Mutating a helical minibinder against a phage tail protein

The binder covered a stretch of strands and loops on a phage tail protein from Sphingobacteriaceae, a surface where hydrophobic side chains lay among charged ones. The structures and effects described here came from computational prediction, and real binding may differ.

Target sequence: MDAIYFNNTPAINYGVVFLEDTYKELRKPAKVKEGLTNNWPDQNGTERDVATRVLETRTLTVPIMVEGTSEADFNLKHQAFVDWIVTAGYFDLKVQRTNRIYRLIYSDVSDYKDYYDHCTFNLILFDDYPHLKTPYA

Starting binder, 71 residues: SIEEVRELVERSRRRLLSARSLREARRARRRFVRELREILGTGDEDLFQYYRFRMANIFVRVMERLEEEAQ

The two are predicted to dock like this:
């Protein structure tokens, strides 16, 4: 089973199913912050400072479905998840399939679709620690 | 049995992928969940959630396709 946890809570406890494009988002490399460059007009190309290269924050667009076993169960799980994720601050997303723990923070929702007994949307998360390579434990 | 579950999963995948409307896709999803529970009962909850999760990804892709085709 491809286990995913919000901290120590299985995602299923909130009714959350991570959709396939989640792994693409989790694996994409971070962008390197722009460093010093020199574009001499009498030389080909660009000289770059390579002594220190640091990473920009990643913005992840993580597709999810929230569902319950009934409309009443869905309403309960949806409320619990939204109330938690909006106020959580940083949390650990523990992902068995990528063998990683990601430290993320909630920012926004996009493309929200509601079908009364489930919904889908993109969870917009920031990874302010793209240099961390914490293995799943 | 696991053979019964695998046959159900294959039938349900084909039913979802051939759905022509959002209603057909939702009906196929509900039918899958009901039949999966009938086969597994309450004693195989981890396996029930595993297959429910696998089919959810297919269901969402089908729903997205059908919405795009309707526009």
């Amino acid at each position: 089973m491809d286990a995913i946890y919000f901290n120590n809570t299985p995602a299923i406890n909130y009714g959350v199913v991570f959709l396939e494009d989640t792994y693409k988002e989790l694996r994409k490399p971070a962008k390197v912050k722009e460093g010093l460059t020199n574009n001499w007009p009498d030389q080909n190309g660009t000289e770059r400072d390579v002594a220190t290269r640091v990473l920009e924050t990643r913005t992840l667009t993580v597709p999810i479905m929230v569902e319950g076993t009934s409309e009443a169960d869905f309403n309960l799980k949806h409320q619990a998840f939204v109330d938690w994720i909006v106020t959580a601050g940083y949390f650990d997303l523990k992902v068995q399939r990528t063998n990683r723990i990601y430290r993320l923070i909630y920012s926004d929702v996009s493309d929200y679709k509601d079908y009364y007994d489930h919904c889908t949307f993109n969870l917009i998360l920031f990874d302010d620690y793209p240099h961390l390579k914490t293995p799943y434990a | 049995s696991i053979e019964e579950v695998r046959e159900l999963v294959e039938r349900s995948r084909r039913r979802l992928l051939s759905a022509r409307s959002l209603r057909e896709a939702r009906r196929a999803r509900r039918r899958f969940v009901r039949e999966l529970r009938e086969i597994l009962g309450t004693g195989d909850e981890d396996l029930f959630q595993y297959y429910r999760f696998r089919m959810a990804n297919i269901f969402v892709r089908v729903m997205e396709r059908l919405e795009e085709e309707a526009q």

Most initial contacts came from the binder's third helix. Its Gln49, Phe53, Asn57 and Val60 lay along the target's Ile12, Val17 and Leu19, while its Arg29 and Arg52 formed salt bridges with the target's Glu67. Each candidate was made from, and compared with, the best design so far, called the template.

The first candidate had glutamine in place of Arg61, and the modelled interaction stayed about as strong. The arginine had only grazed the target's Glu20, and the glutamine found no lasting partner, so little seemed to be at stake in this pose.

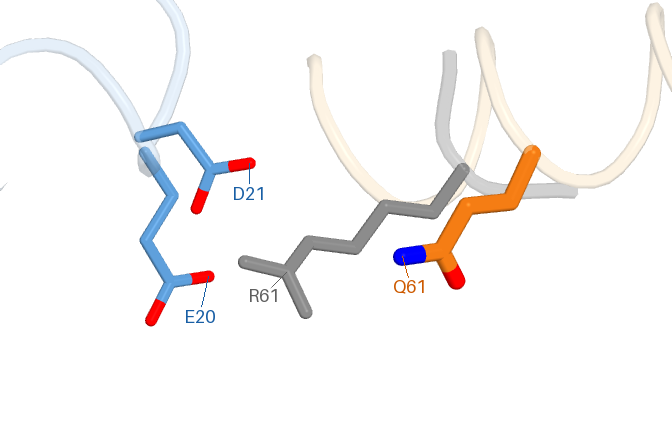
Glutamine in place of Arg61 near the target's Glu20 and Asp21, with the old side chain gray, the new one orange and target residues blue. Each close-up shows one of several predicted models, with close polar atoms joined by dashes; some don't hold up in repeat predictions, and the text doesn't count them.

Isoleucine in place of Asn57, together with lysine in place of Val60, was expected to reduce affinity. Asn57 had hydrogen-bonded to the backbone of the target's Glu20, and Val60 had rested against the target's Leu19 and Thr120. The candidate could not be placed reliably. Losing the hydrogen bond or bringing a charge to a hydrophobic spot could each have been responsible.

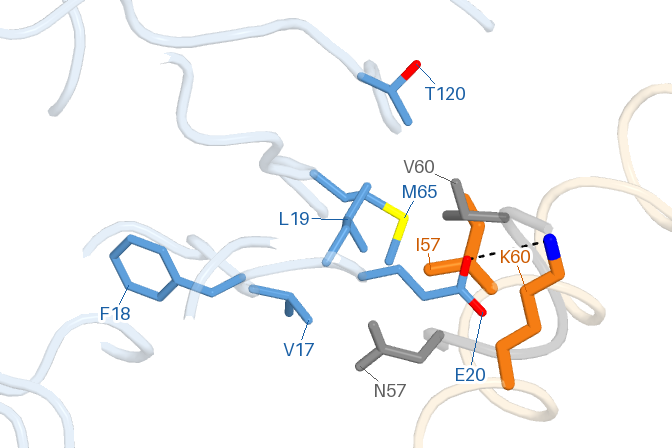
Isoleucine in place of Asn57 and lysine in place of Val60, with the target's Leu19, Glu20 and Thr120.

With lysine in place of Arg52, predicted affinity was essentially unchanged. Lysine kept the positive charge and the salt bridge to the target's Glu67, and the loss of arginine's packing against that residue appeared to matter little.

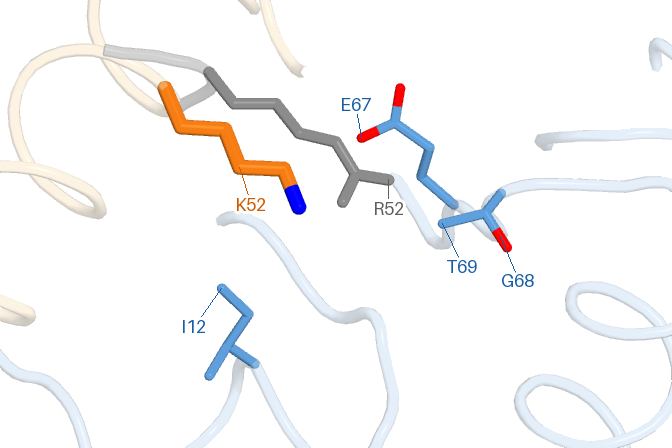
Lysine in place of Arg52, beside the target's Glu67.

A candidate with tyrosine in place of Arg30 and serine in place of Tyr50 was predicted to bind much more tightly. Arg30 had hardly reached the target's Asp117, whereas the tyrosine hydrogen-bonded to it and lay against it and the neighboring target residues Thr69 and Ser70. Tyr50 had only brushed the target's Met1, but the small serine fitted against Met1 and Asp2 and bonded to the Asp2 backbone. The binder's Asp46 also gained a hydrogen bond to the target's Tyr5. Either mutation could have driven the gain, and both entered the template.

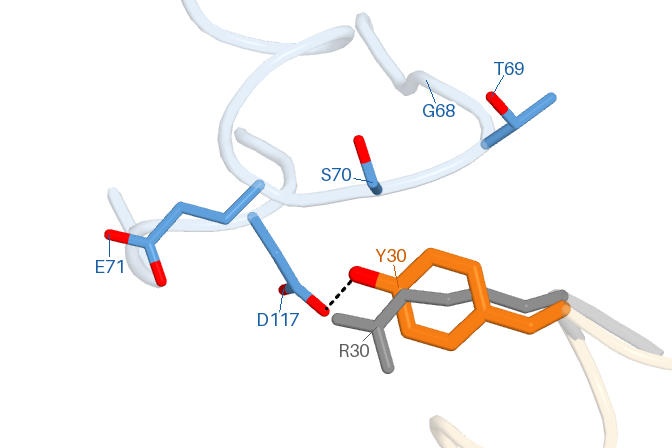
Tyrosine in place of Arg30 near the target's Thr69, Ser70 and Asp117, with the old binder laid onto the new pose.

Tyrosine in place of Arg29, combined with histidine in place of Tyr30, weakened the modelled interaction. Arg29 had formed salt bridges with the target's Glu67 and Asp117. The neutral tyrosine reached the target's Met65 and hydrogen-bonded to Glu67, but could not pair charges. The shorter histidine lost Tyr30's bond to Asp117 and only skimmed the surface. Together they probably loosened the hold on these acidic loops.

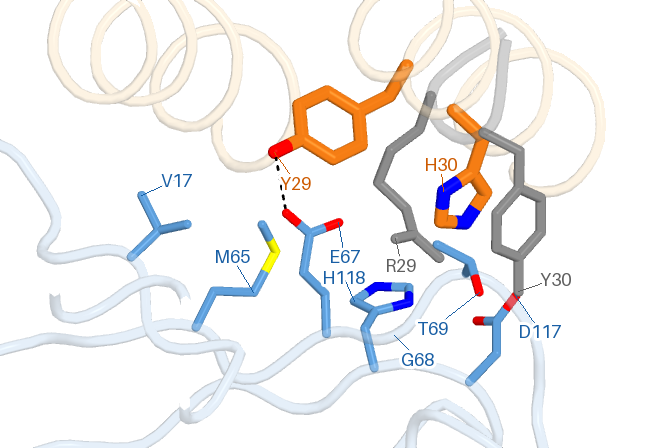
Tyrosine in place of Arg29 and histidine in place of Tyr30, with the target's Met65, Glu67 and Asp117.

Alanine in place of Leu47 made no appreciable difference to predicted binding. Leucine had touched the target's Met1 and alanine did not, suggesting that this contact at the end of the chain was dispensable.

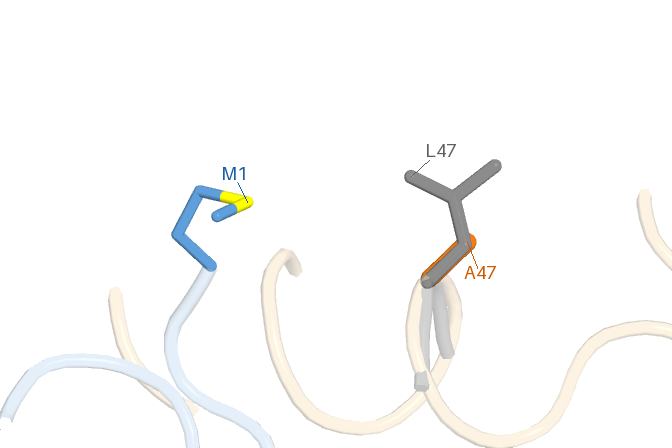
Alanine in place of Leu47, near the target's Met1.

The candidate carrying tryptophan in place of Arg37 was predicted to bind more weakly. Arginine had been at the fringe of the target's Ile12, and the large ring made no consistent contact. The binder's Phe48 also lost touch with Ile12, so the cost may have been indirect.

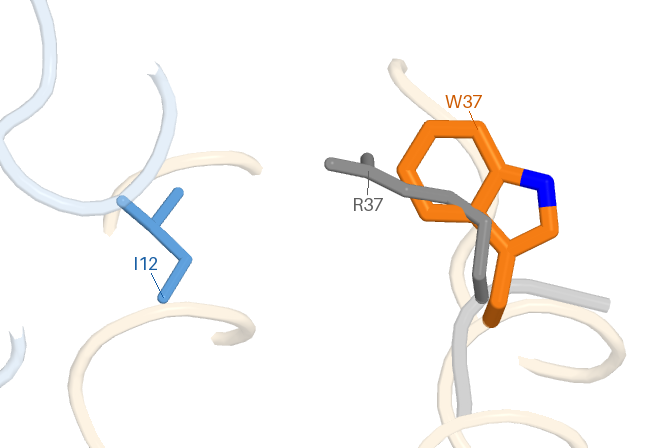
Tryptophan in place of Arg37, near the target's Ile12.

Aspartate in place of Glu64 was expected to reduce affinity. Both acidic side chains made only glancing contact with the target's Lys113, so the contacts did not explain the result. Aspartate's poorer fit to helices was one possible cause.

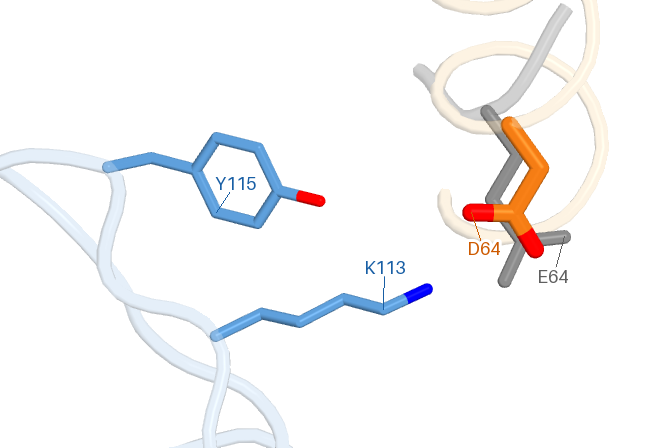
Aspartate in place of Glu64, with the target's Lys113 and Tyr115.

With leucine in place of Ala56, the modelled interaction got weaker. Both residues lay against the target's Val17, but with leucine the binder's Tyr30 no longer packed against the target's Thr69 and Ser70, nor its Asp46 against the target's Ala3. Although some nearby contacts were gained, the extra bulk may have shifted the helix enough to disturb more distant ones.

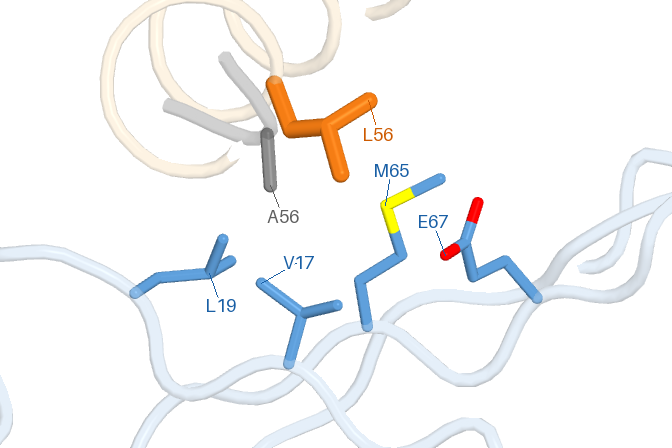
Leucine in place of Ala56, with the target's Val17, Leu19 and Met65.

Methionine in place of Gln49 was expected to enhance affinity. Glutamine had sat among the target's Ala3, Pro10 and Ile12, hydrogen-bonding to the backbone of Ile4. Methionine gave up that bond but extended the packing to Ile4 and Tyr5. A flexible, nonpolar side chain apparently suited this hydrophobic patch better than an amide, and the candidate became the template.

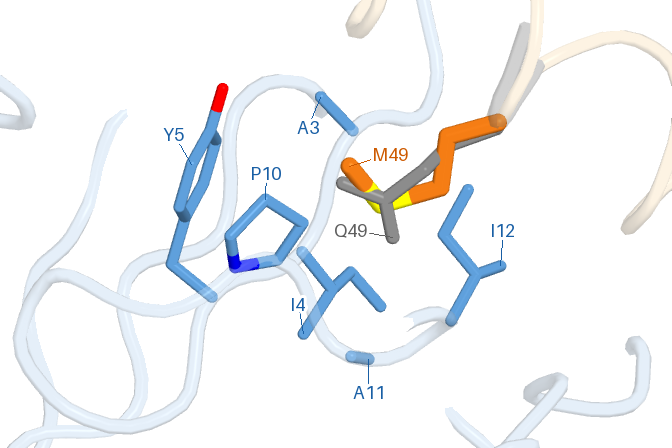
Methionine in place of Gln49, among the target's Ala3, Ile4, Tyr5, Pro10 and Ile12.

Valine in place of Arg61 made the modelled interaction much weaker. In this template the arginine formed a salt bridge with the target's Glu20, which the short, uncharged valine could not replace. The binder's Arg54 also lost its bridge to the target's Asp2. Glutamine had probably been tolerated earlier because Arg61 was then scarcely engaged, although valine is also less suited to a helix. A position's value can change as the rest of the interface does.

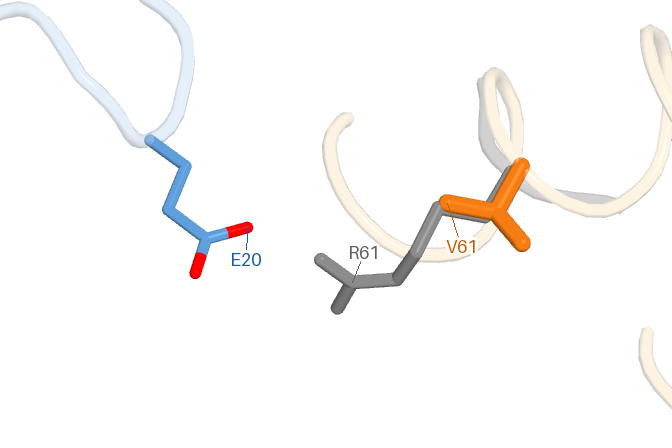
Valine in place of Arg61, near the target's Glu20.

A candidate with glycine in place of Ala56 and tyrosine in place of Arg61 was predicted to bind far more weakly. It had no reliable docking position. Glycine removed the methyl group that had met the target's Val17 and may have loosened the helix, while tyrosine lacked the charge to pair with the target's Glu20. Their effects could not be separated.

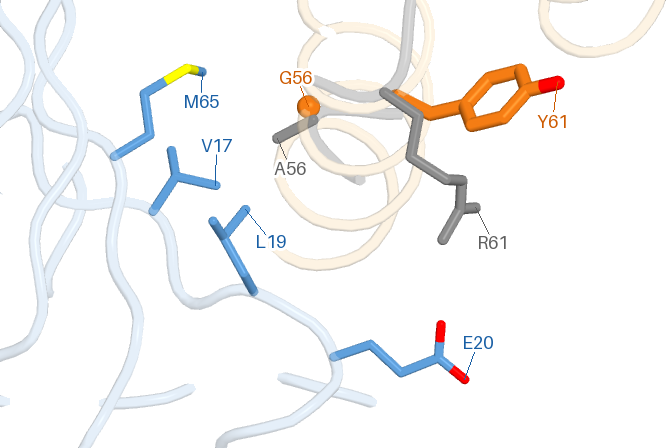
Glycine in place of Ala56 and tyrosine in place of Arg61, laid onto the template's pose with the target's Val17 and Glu20.

Glutamate in place of Asp46, along with leucine in place of Phe53, was expected to reduce affinity sharply. The longer acid kept the hydrogen bond to the target's Tyr5 and added bonds to its Gln96 and Tyr136, but no longer packed against Tyr5. Phenylalanine had spanned the target's Asp2, Ile4, Val17 and Phe18, whereas leucine reached only Val17 and Phe18. Losing the broad ring was a plausible cause, though neither mutation was tried alone.

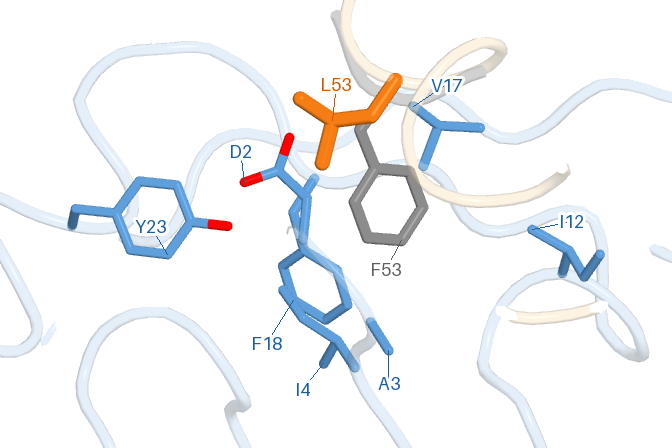
Leucine in place of Phe53, with the target's Asp2, Ile4, Val17 and Phe18.

With methionine in place of Arg52, the modelled interaction got stronger. Arginine had touched the target's Ile12 and formed a salt bridge with its Glu67, while methionine only grazed Val17 and Glu67, so direct contacts did not explain the gain. Elsewhere, the binder's Arg26 settled against the target's His118 and its Met63 against the target's Tyr115, while some other contacts lapsed. Giving up a charge that lysine had preserved perhaps allowed a better overall fit. This mutation joined the template.

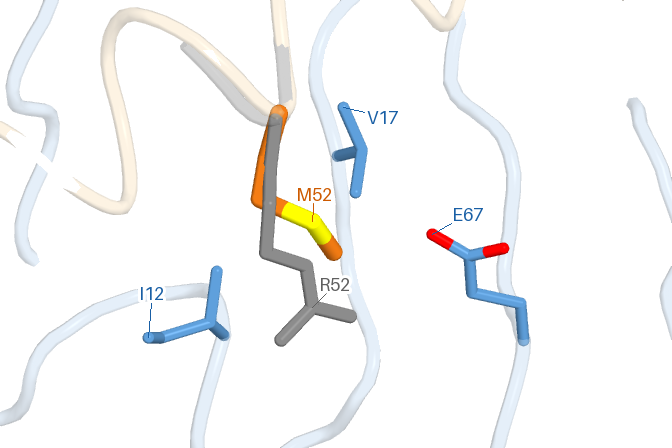
Methionine in place of Arg52, with the target's Ile12, Val17 and Glu67.

Phenylalanine in place of Tyr51 left predicted affinity about where it was. Neither ring had a stable contact with the target, so the hydroxyl probably had no role at the interface.

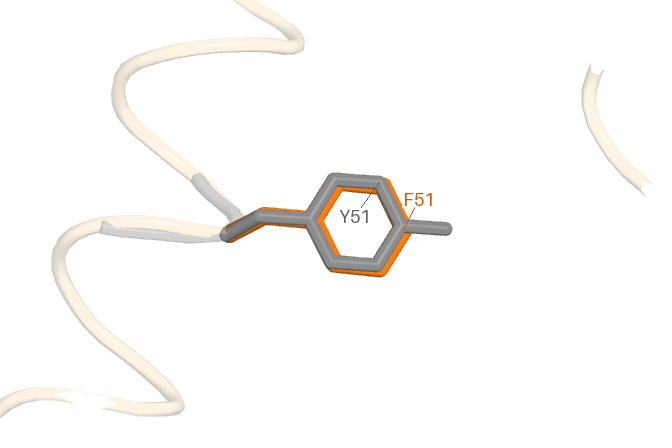
Phenylalanine in place of Tyr51, with no target residue close enough to be drawn.

The candidate with arginine in place of Tyr30 and proline in place of Asn57 was predicted to bind much more weakly. Arginine lost the tyrosine's contacts with the target's Thr69 and Asp117. Proline touched the target's Val17 instead of Leu19 and Glu20, and lost the hydrogen bond to the Glu20 backbone. Proline also tends to kink helices, and the binder shifted on the target, though either mutation could have contributed.

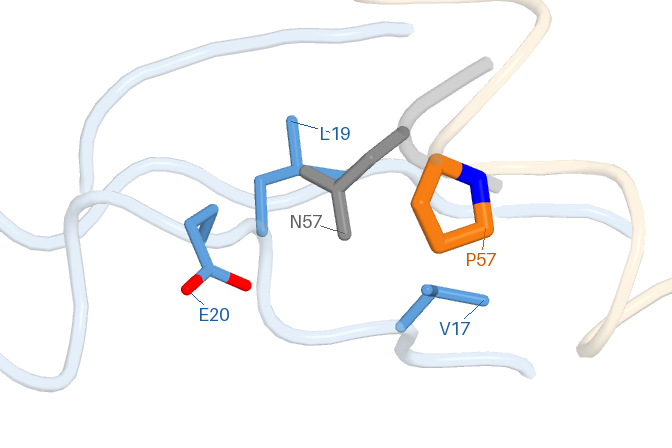
Proline in place of Asn57, with the target's Val17, Leu19 and Glu20.

The best design overall carried tyrosine in place of Arg30, methionine in place of Gln49, serine in place of Tyr50 and methionine in place of Arg52. Its interface was modelled with confidence, and it was predicted to bind far more tightly than the starting binder.

Final binder: SIEEVRELVERSRRRLLSARSLREARRARYRFVRELREILGTGDEDLFMSYMFRMANIFVRVMERLEEEAQ

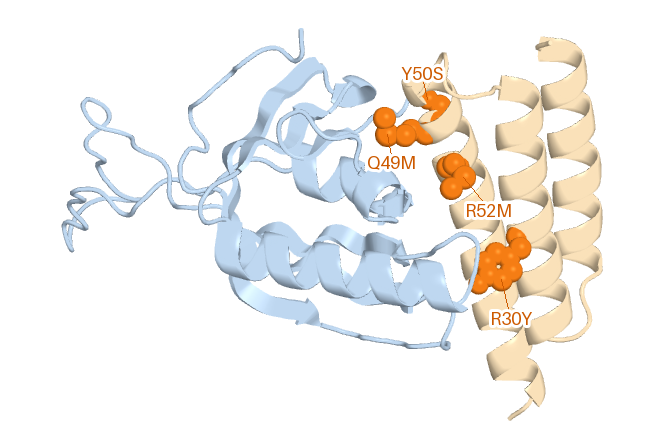
The final complex, with the target pale blue, the binder pale orange and the side chains that differ from the start as orange spheres.

The predictions favored a hydrophobic core on the binder's third helix: methionine at 49 for the target's Ala3, Tyr5, Pro10 and Ile12, a phenylalanine ring at 53 by the target's Phe18, a small alanine at 56, and valine at 60 against the target's Leu19. Methionine was also preferred to arginine at 52. Around this core they favored well-placed polar groups, with the binder's Tyr30 bonding to the target's Asp117, Asp46 to Tyr5, and Ser50 and Asn57 to the backbone at Asp2 and Glu20. The binder's Arg29 and Arg61 paired with the target's Glu67 and Glu20. Support for positions 29, 30, 46, 50, 53, 57 and 60 came from paired mutations and was less certain.

Binder positions 47 and 51 tolerated the changes tried. The predictions argued against added bulk at 56, tryptophan at 37, aspartate at 64 and removing Arg61 once its salt bridge had formed. More tentatively, they disfavored a charge at 60 and glycine or proline within the contacting helix.